Designing a minibinder against a DUF4968 domain-containing protein

The target is a DUF4968 domain-containing protein from Bacteroidota, possibly just one domain of it. Its site consists mainly of strands, where hydrophobic side chains lie beside two arginines, together with some adjoining loops.

Target sequence: MSNSLRLRFVTDSCLLVVKKNGKMVVLYTPFRVLTIVPVEGLTIHTQVYVDAVFHHQQYKLCFLINGKLYPYNYFQINVSF

Starting binder, 69 residues: QIIENASEEELRDIVRDFIDIMLLPGAKKRSREENKKYIREQLEEILREMGYSEKLVEKALKIFEEVFN

Modelled complex:
């Protein structure tokens, strides 16, 4: 749950990330994420593009990748600039 | 880890920036009332996660009510 506290749904094309320093970064689709869970249709530890963001009651967020929805916590978002 | 001191101007900047981001063009066709409720809830959660004291969170939410029209 702690990972999800820094991400907020804005629109289906837009995700808010609040960095540890308190600065706010907006990620617009498509944006890249790193796969950190081995799931059907994805290769672990690879960069994939998120095409849309959806708010989900149970998982907080889901990402649309290659036409399929995945819970956001299958991925790592890197906002280091 | 608990933030006990923040000026009203600092809180206003945070609240204004948050509202501006959460209402970016292309937002879904949620009603104004639905957007306000969602944004208020998310602002409260984010501020607590960032470590703001309950007193400062309450102040920020009062600013939110003043600023959000």
């Amino acid at each position: 749950m702690s990972n999800s506290l820094r991400l907020r749904f804005v629109t289906d094309s837009c995700l808010l990330v609040v960095k540890k320093n308190g600065k706010m970064v907006v990620l617009y689709t498509p944006f890249r994420v790193l796969t950190i869970v081995p799931v059907e249709g994805l290769t672990i530890h690879t960069q994939v593009y998120v095409d849309a963001v959806f708010h989900h009651q149970q998982y907080k967020l889901c990402f649309l990748i290659n036409g399929k929805l995945y819970p956001y916590n299958y991925f790592q978002i890197n906002v280091s600039f | 880890q608990i933030i006990e001191n923040a000026s009203e101007e600092e809180l206003r900047d945070i609240v204004r920036d948050f509202i501006d981001i959460m209402l970016l063009p292309g937002a879904k066709k949620r009603s104004r009332e639905e957007n306000k409720k969602y944004i208020r809830e998310q602002l409260e959660e984010i501020l607590r996660e960032m470590g703001y004291s309950e007193k400062l969170v309450e102040k920020a939410l009062k600013i939110f009510e003043e600023v959000f029209n």

Two binder helices form the interface. On helix 1, F18, I21 and L24 cover a hydrophobic patch made of target L16, M24 and V26. On helix 2, Q42, E45 and I46 gather around target R8.

All structures and changes in binding described here come from computation, and none has been checked by experiment. Each variant is built on, and compared with, the best design so far, called the parent.

Variant 1. F to N at position 18 is paired with I to W at position 46. The phenylalanine rests on target L16 and M24, the isoleucine on target R8 and V18. Modelled with the target, the variant seems a weaker binder and is dropped. No reliable pose emerges; lost hydrophobic contact or crowding by tryptophan could be responsible.

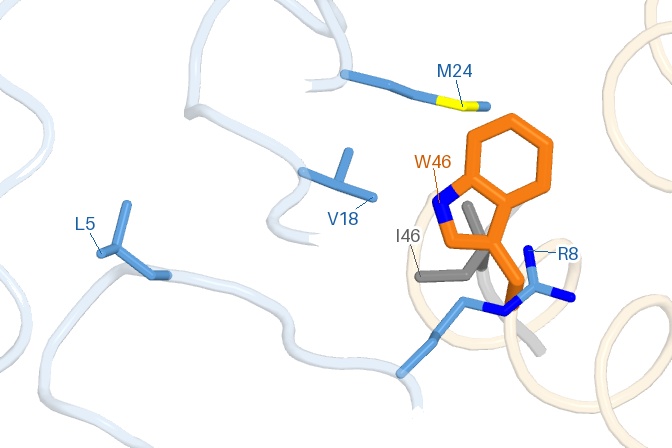
I to W at position 46 near target L5, R8, V18 and M24, with the old side chain gray, the new one orange and target residues blue. Each close-up shows one of several predicted models, with close polar atoms joined by dashes; the discussion ignores those that don't recur across predictions.

Variant 2. Q to Y at position 42 replaces a glutamine that lies against target R8 and hydrogen-bonds to it. Predicted binding is worse than that of the parent, which stays. The new contacts are uncertain, but a rigid ring may be unable to reproduce the amide's bonding geometry.

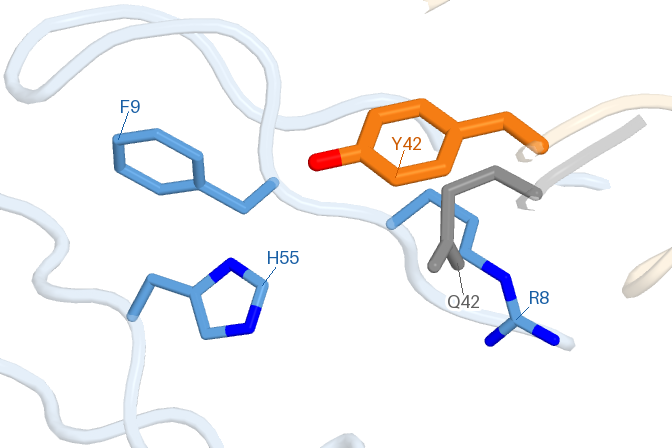
Q to Y at position 42, with target R8, F9 and H55.

Variant 3. Q to D at position 42 puts an acid in place of the same partner of target R8. The variant is predicted to engage the target less strongly and is set aside. Its placement is unresolved. Although aspartate complements arginine in charge, it may be too short here.

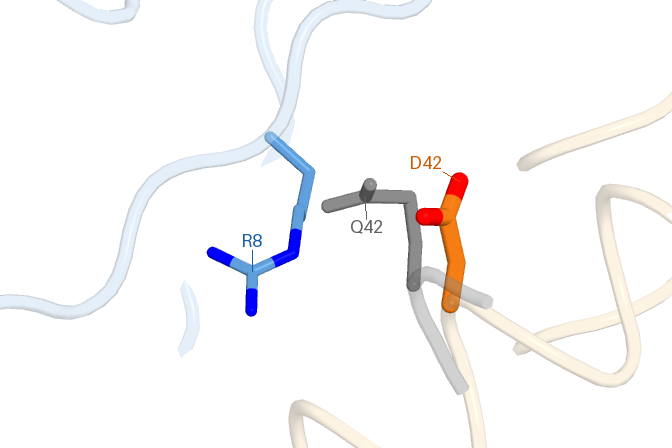
Q to D at position 42, beside target R8.

Variant 4. F to L at position 18 comes with E to W at position 49, on helix 2. The phenylalanine touches target L16 and M24, and the glutamate touches target R6. Versus the parent, the variant is predicted to bind far better, and both substitutions are carried forward. The leucine retains only target M24, while binder M22 gains contact with target V10. The tryptophan spreads across target S4, L5, R6, V18, K19 and K20, with a backbone hydrogen bond to the last. This broad packing plausibly helps, though neither substitution is tested alone.

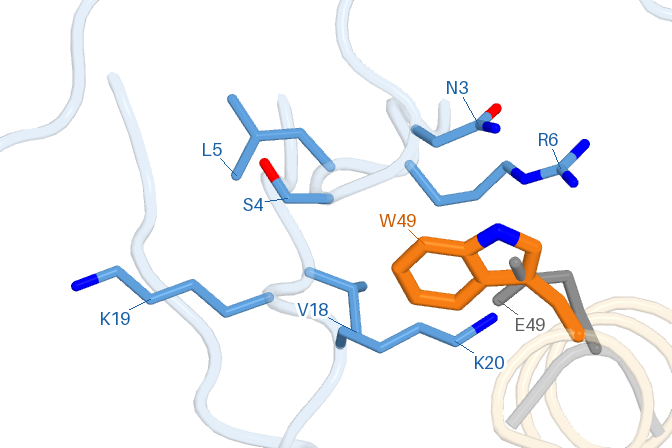
E to W at position 49, among target S4, L5, R6, V18, K19 and K20.

Variant 5. L to A at position 24 and P to S at position 25 alter the end of helix 1, where the leucine meets target V26 and the proline grazes target T11. One would expect this variant to bind far more weakly, so the parent stands. Without a dependable pose, contacts cannot explain the loss.

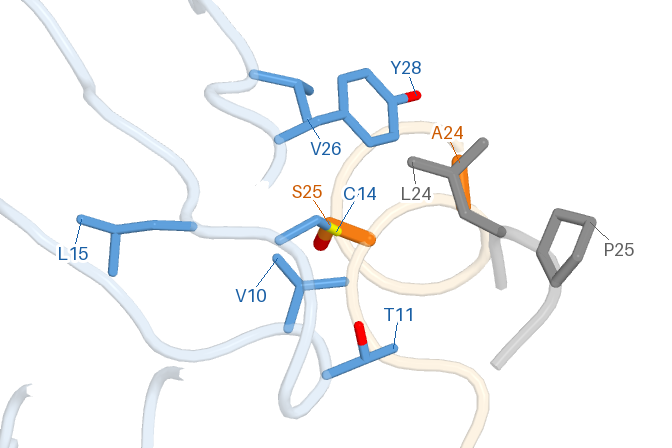
L to A at position 24 and P to S at position 25, overlaid on the parent's pose near target T11 and V26.

Variant 6. L to N at position 18 accompanies I to L at position 21. The old leucine contacts target M24, and the isoleucine contacts target V10, L16, M24 and V26. The prediction is greatly weakened binding, and neither substitution is kept. The complex is poorly defined; a polar amide or a differently branched side chain may fit the hydrophobic patch badly.

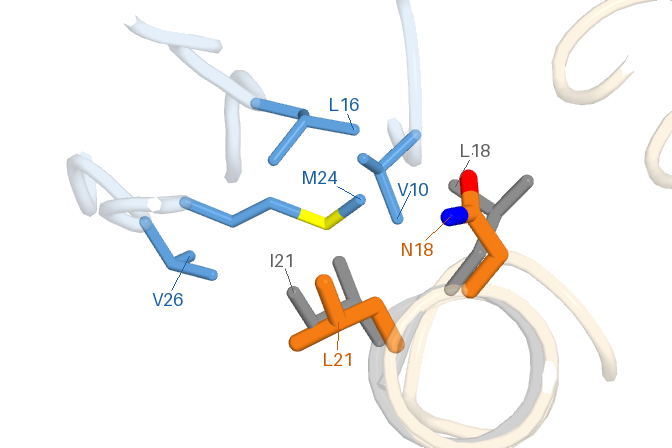
L to N at position 18 and I to L at position 21, overlaid on the parent's pose with target V10, L16, M24 and V26.

Variant 7. E to W at position 45 replaces a glutamate that forms salt bridges with target R6 and R8. In the modelled complex, the variant appears a far weaker binder, and it is discarded. Tryptophan lies against both arginines, and binder K29 gains a salt bridge to target D12. Apparently neither makes up for the lost charge pairing.

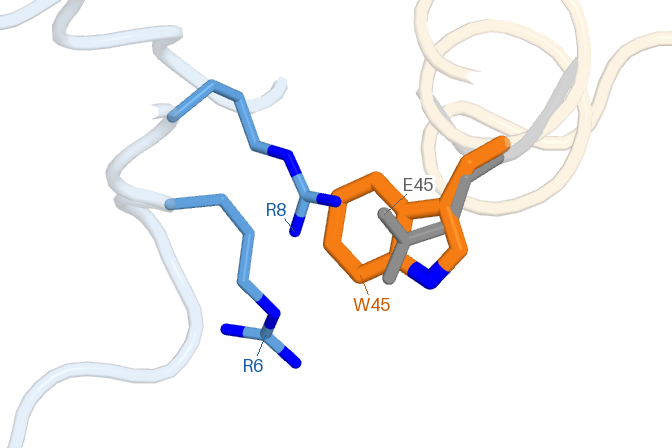
E to W at position 45, with target R6 and R8.

Variant 8. P to H at position 25 is combined with A to N at position 27, in the loop after helix 1. Both old residues only brush target T11. Computed binding is better than the parent's, making this the new parent. Histidine sits against target C14, V26 and Y28 and hydrogen-bonds to the tyrosine, whereas asparagine hardly reaches the target. Binder R30 and Y38 lose contacts with target V10 and H55, respectively. The histidine ring, able both to pack and to bond, may outweigh these losses, but its effect is not isolated.

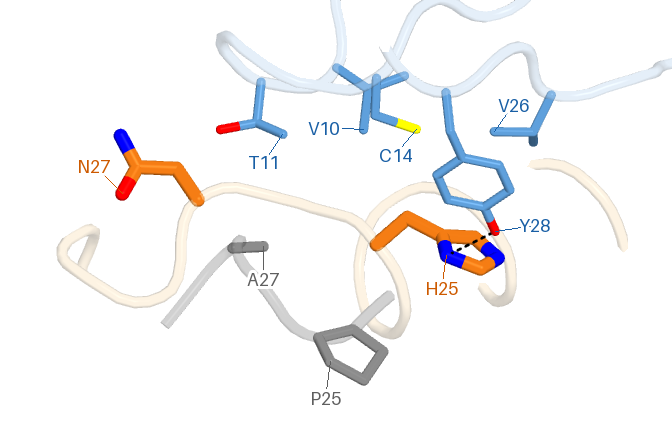
P to H at position 25 and A to N at position 27 near target T11, C14, V26 and Y28, with the old binder overlaid on the new pose.

Variant 9. I to A at position 21 joins Q to E at position 42. The isoleucine covers target L16, M24 and V26, and the glutamine hydrogen-bonds to target R8. The variant is predicted to engage far less strongly and is not retained. Glutamate makes a salt bridge with that arginine, but alanine scarcely reaches the patch, suggesting that the added charge pair cannot replace hydrophobic packing.

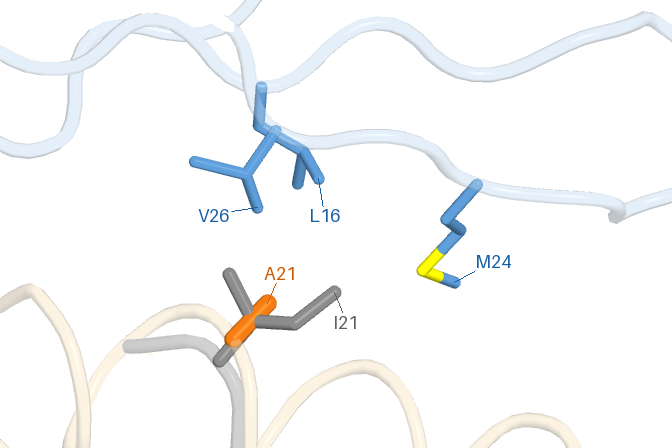
I to A at position 21, facing target L16, M24 and V26.

Variant 10. I to N at position 46 and W to G at position 49 change residues that both touch target V18, the first also meeting target R8 and the second target R6 and its neighbours. Against the parent, which stays, predicted binding is far worse. No trustworthy pose is found, perhaps because helix 2 loses so much nonpolar surface.

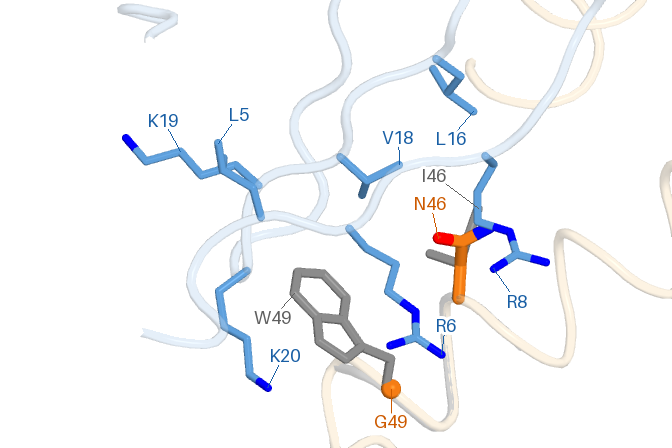
I to N at position 46 and W to G at position 49, superposed on the parent's pose with target R6, R8, V18 and K20.

Variant 11. L to K at position 24 changes a residue with no consistent target contact in this parent. The variant is expected to bind more tightly and becomes the parent. Lysine has no stable partner on the target either, though binder E41 gains a hydrogen bond to target Y59. The benefit may be indirect, since local contacts do not explain it.

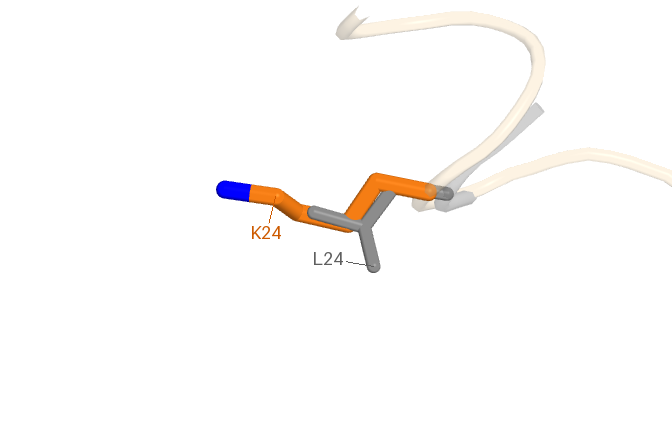
L to K at position 24, with no target residue near enough to draw.

Variant 12. E to N at position 45 exchanges the acid bridging target R6 and R8 for a shorter, neutral amide. Computation points to much weaker binding, so glutamate stays. The pose is uncertain, but as with tryptophan here, losing the negative charge is the likely cause.

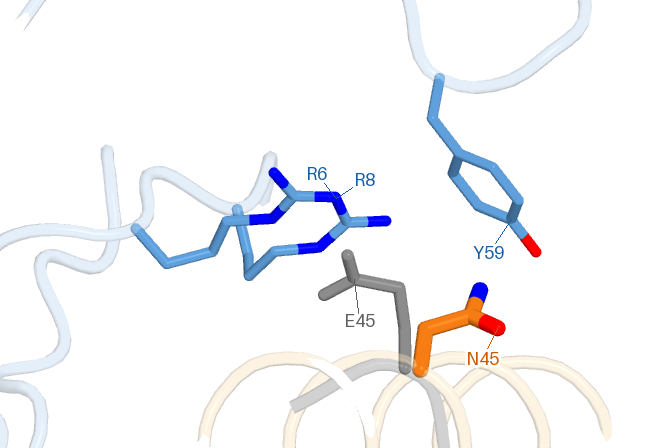
E to N at position 45, superposed on the parent's pose with target R6, R8 and Y59.

Variant 13. Q to Y at position 42 is tried in the present parent, where glutamine still hydrogen-bonds to target R8. As modelled, the variant seems a far weaker binder and is dropped. Tyrosine leans on the arginine and bonds to the backbone of target F9, while binder Y38 loses its own bond to that backbone and binder E41 its bond to target Y59. The ring may disturb its neighbours.

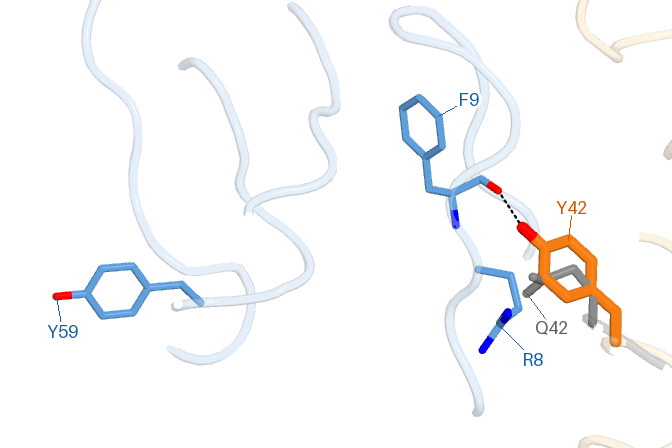
Q to Y at position 42, with target R8, F9 and Y59.

Variant 14. N to V at position 27 comes with M to F at position 50, on helix 2. The asparagine skims target V10 and T11, and the methionine lies along target K20, N21 and G22. Predicted binding falls far below the parent's, and neither substitution is kept. The placement is unclear; a rigid ring may suit this target loop less well than flexible methionine, or valine may strain the binder's loop.

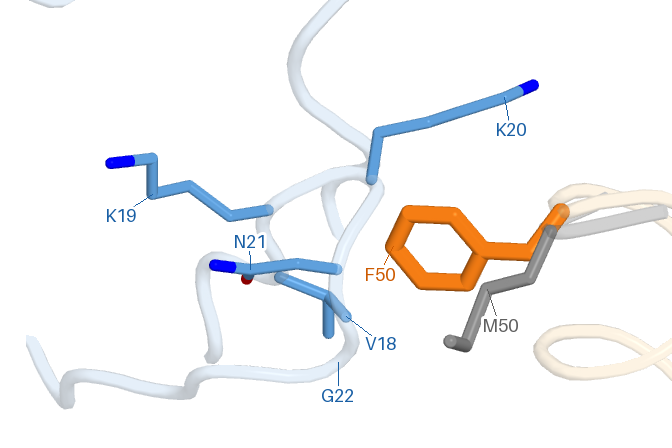
M to F at position 50, overlaid on the parent's pose near target K20, N21 and G22.

Variant 15. L to M at position 18 lengthens a side chain that touches target M24. The variant is predicted to engage less strongly, so leucine remains. Methionine reaches target L16 as well, and binder D17 and I46 gain contacts. However, binder E41 loses its bond to target Y59, and binder E45 its packing against target R8. Extra local contact may come at the expense of fit elsewhere.

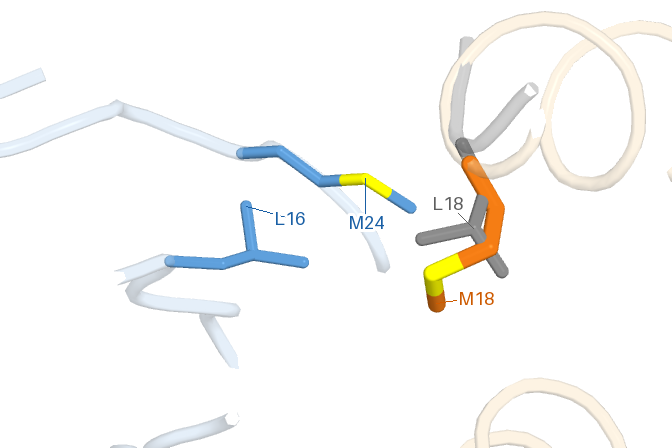
L to M at position 18, with target L16 and M24.

Variant 16. I to A at position 21 is paired with W to Y at position 49. The isoleucine sits on the hydrophobic patch, and the tryptophan spans target S4 to R6 and V18 to K20. Versus the parent, which is retained, computed binding is far worse. No convincing pose results; shrinking both side chains probably removes packing from both helices.

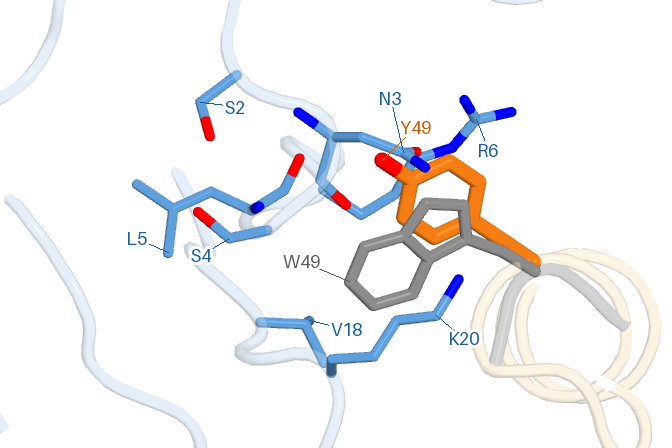
W to Y at position 49, superposed on the parent's pose with target S4, L5, R6, V18 and K20.

Variant 17. D to V at position 17, on helix 1, accompanies Y to R at position 38, on helix 2. The aspartate grazes target M24, while the tyrosine bonds to the backbone of target F9 and rests on target H55. One would expect far weaker binding, and the parent stands. The new contacts are unknown, but arginine may forfeit the tyrosine's interactions and be repelled by the target's arginines.

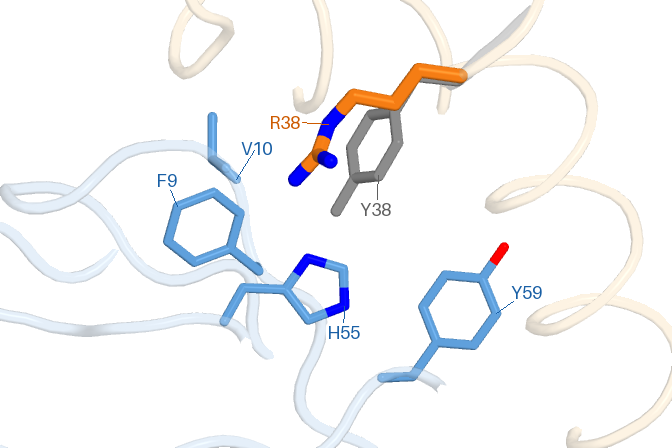
Y to R at position 38, overlaid on the parent's pose with target F9, V10, H55 and Y59.

Variant 18. M to L at position 22, on helix 1, joins W to S at position 49. The methionine contacts target V10, and the tryptophan covers the surface around target R6 and V18. Binding is predicted to be greatly weakened, and the variant is discarded. Its pose is unresolved. Serine probably cannot fill the tryptophan's space, though leucine may also contribute to the loss.

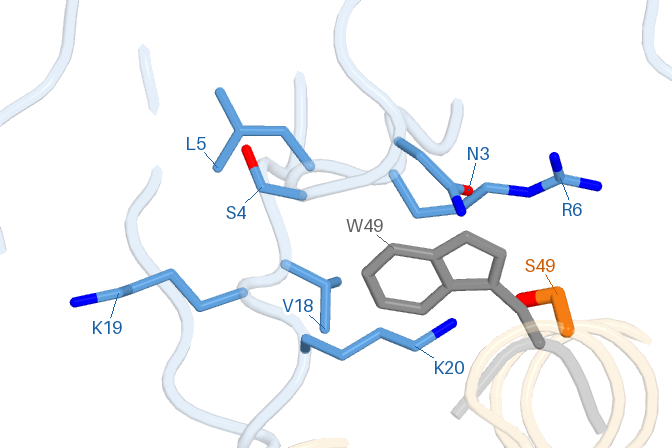
W to S at position 49, superposed on the parent's pose near target L5, R6, V18 and K20.

The best design overall is variant 11, predicted to bind far better than the start, with a confidently modelled interface. It carries F to L at position 18, L to K at 24, P to H at 25, A to N at 27 and E to W at 49.

Final binder: QIIENASEEELRDIVRDLIDIMLKHGNKKRSREENKKYIREQLEEILRWMGYSEKLVEKALKIFEEVFN

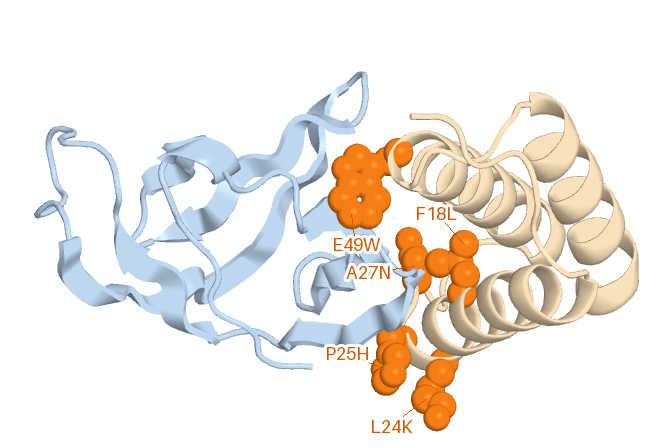
The whole final complex, with the target pale blue, the binder pale orange and side chains that differ from the start as orange spheres.

On binder helix 1, the predictions favor hydrophobic L18, I21 and M22 over target V10, L16, M24 and V26, with leucine preferred to methionine at 18. Histidine at 25, introduced together with asparagine at 27, offers a ring that hydrogen-bonds to target Y28. Position 24 does better with lysine than leucine, for reasons that remain unclear.

On helix 2, they favor an acid at 45 between target R6 and R8, glutamine at 42 bonding to the latter, and binder Y38 and E41 bonding to the target F9 backbone and Y59, respectively. A large aromatic at 49, flanked by hydrophobic I46 and M50, covers the surface around target V18 and K20. The predictions argue against removing the charge at 45 or placing tyrosine or aspartate at 42. With less certainty, because those substitutions come in pairs, they also disfavor smaller side chains at 21 and 49 and polar ones at 18 and 46.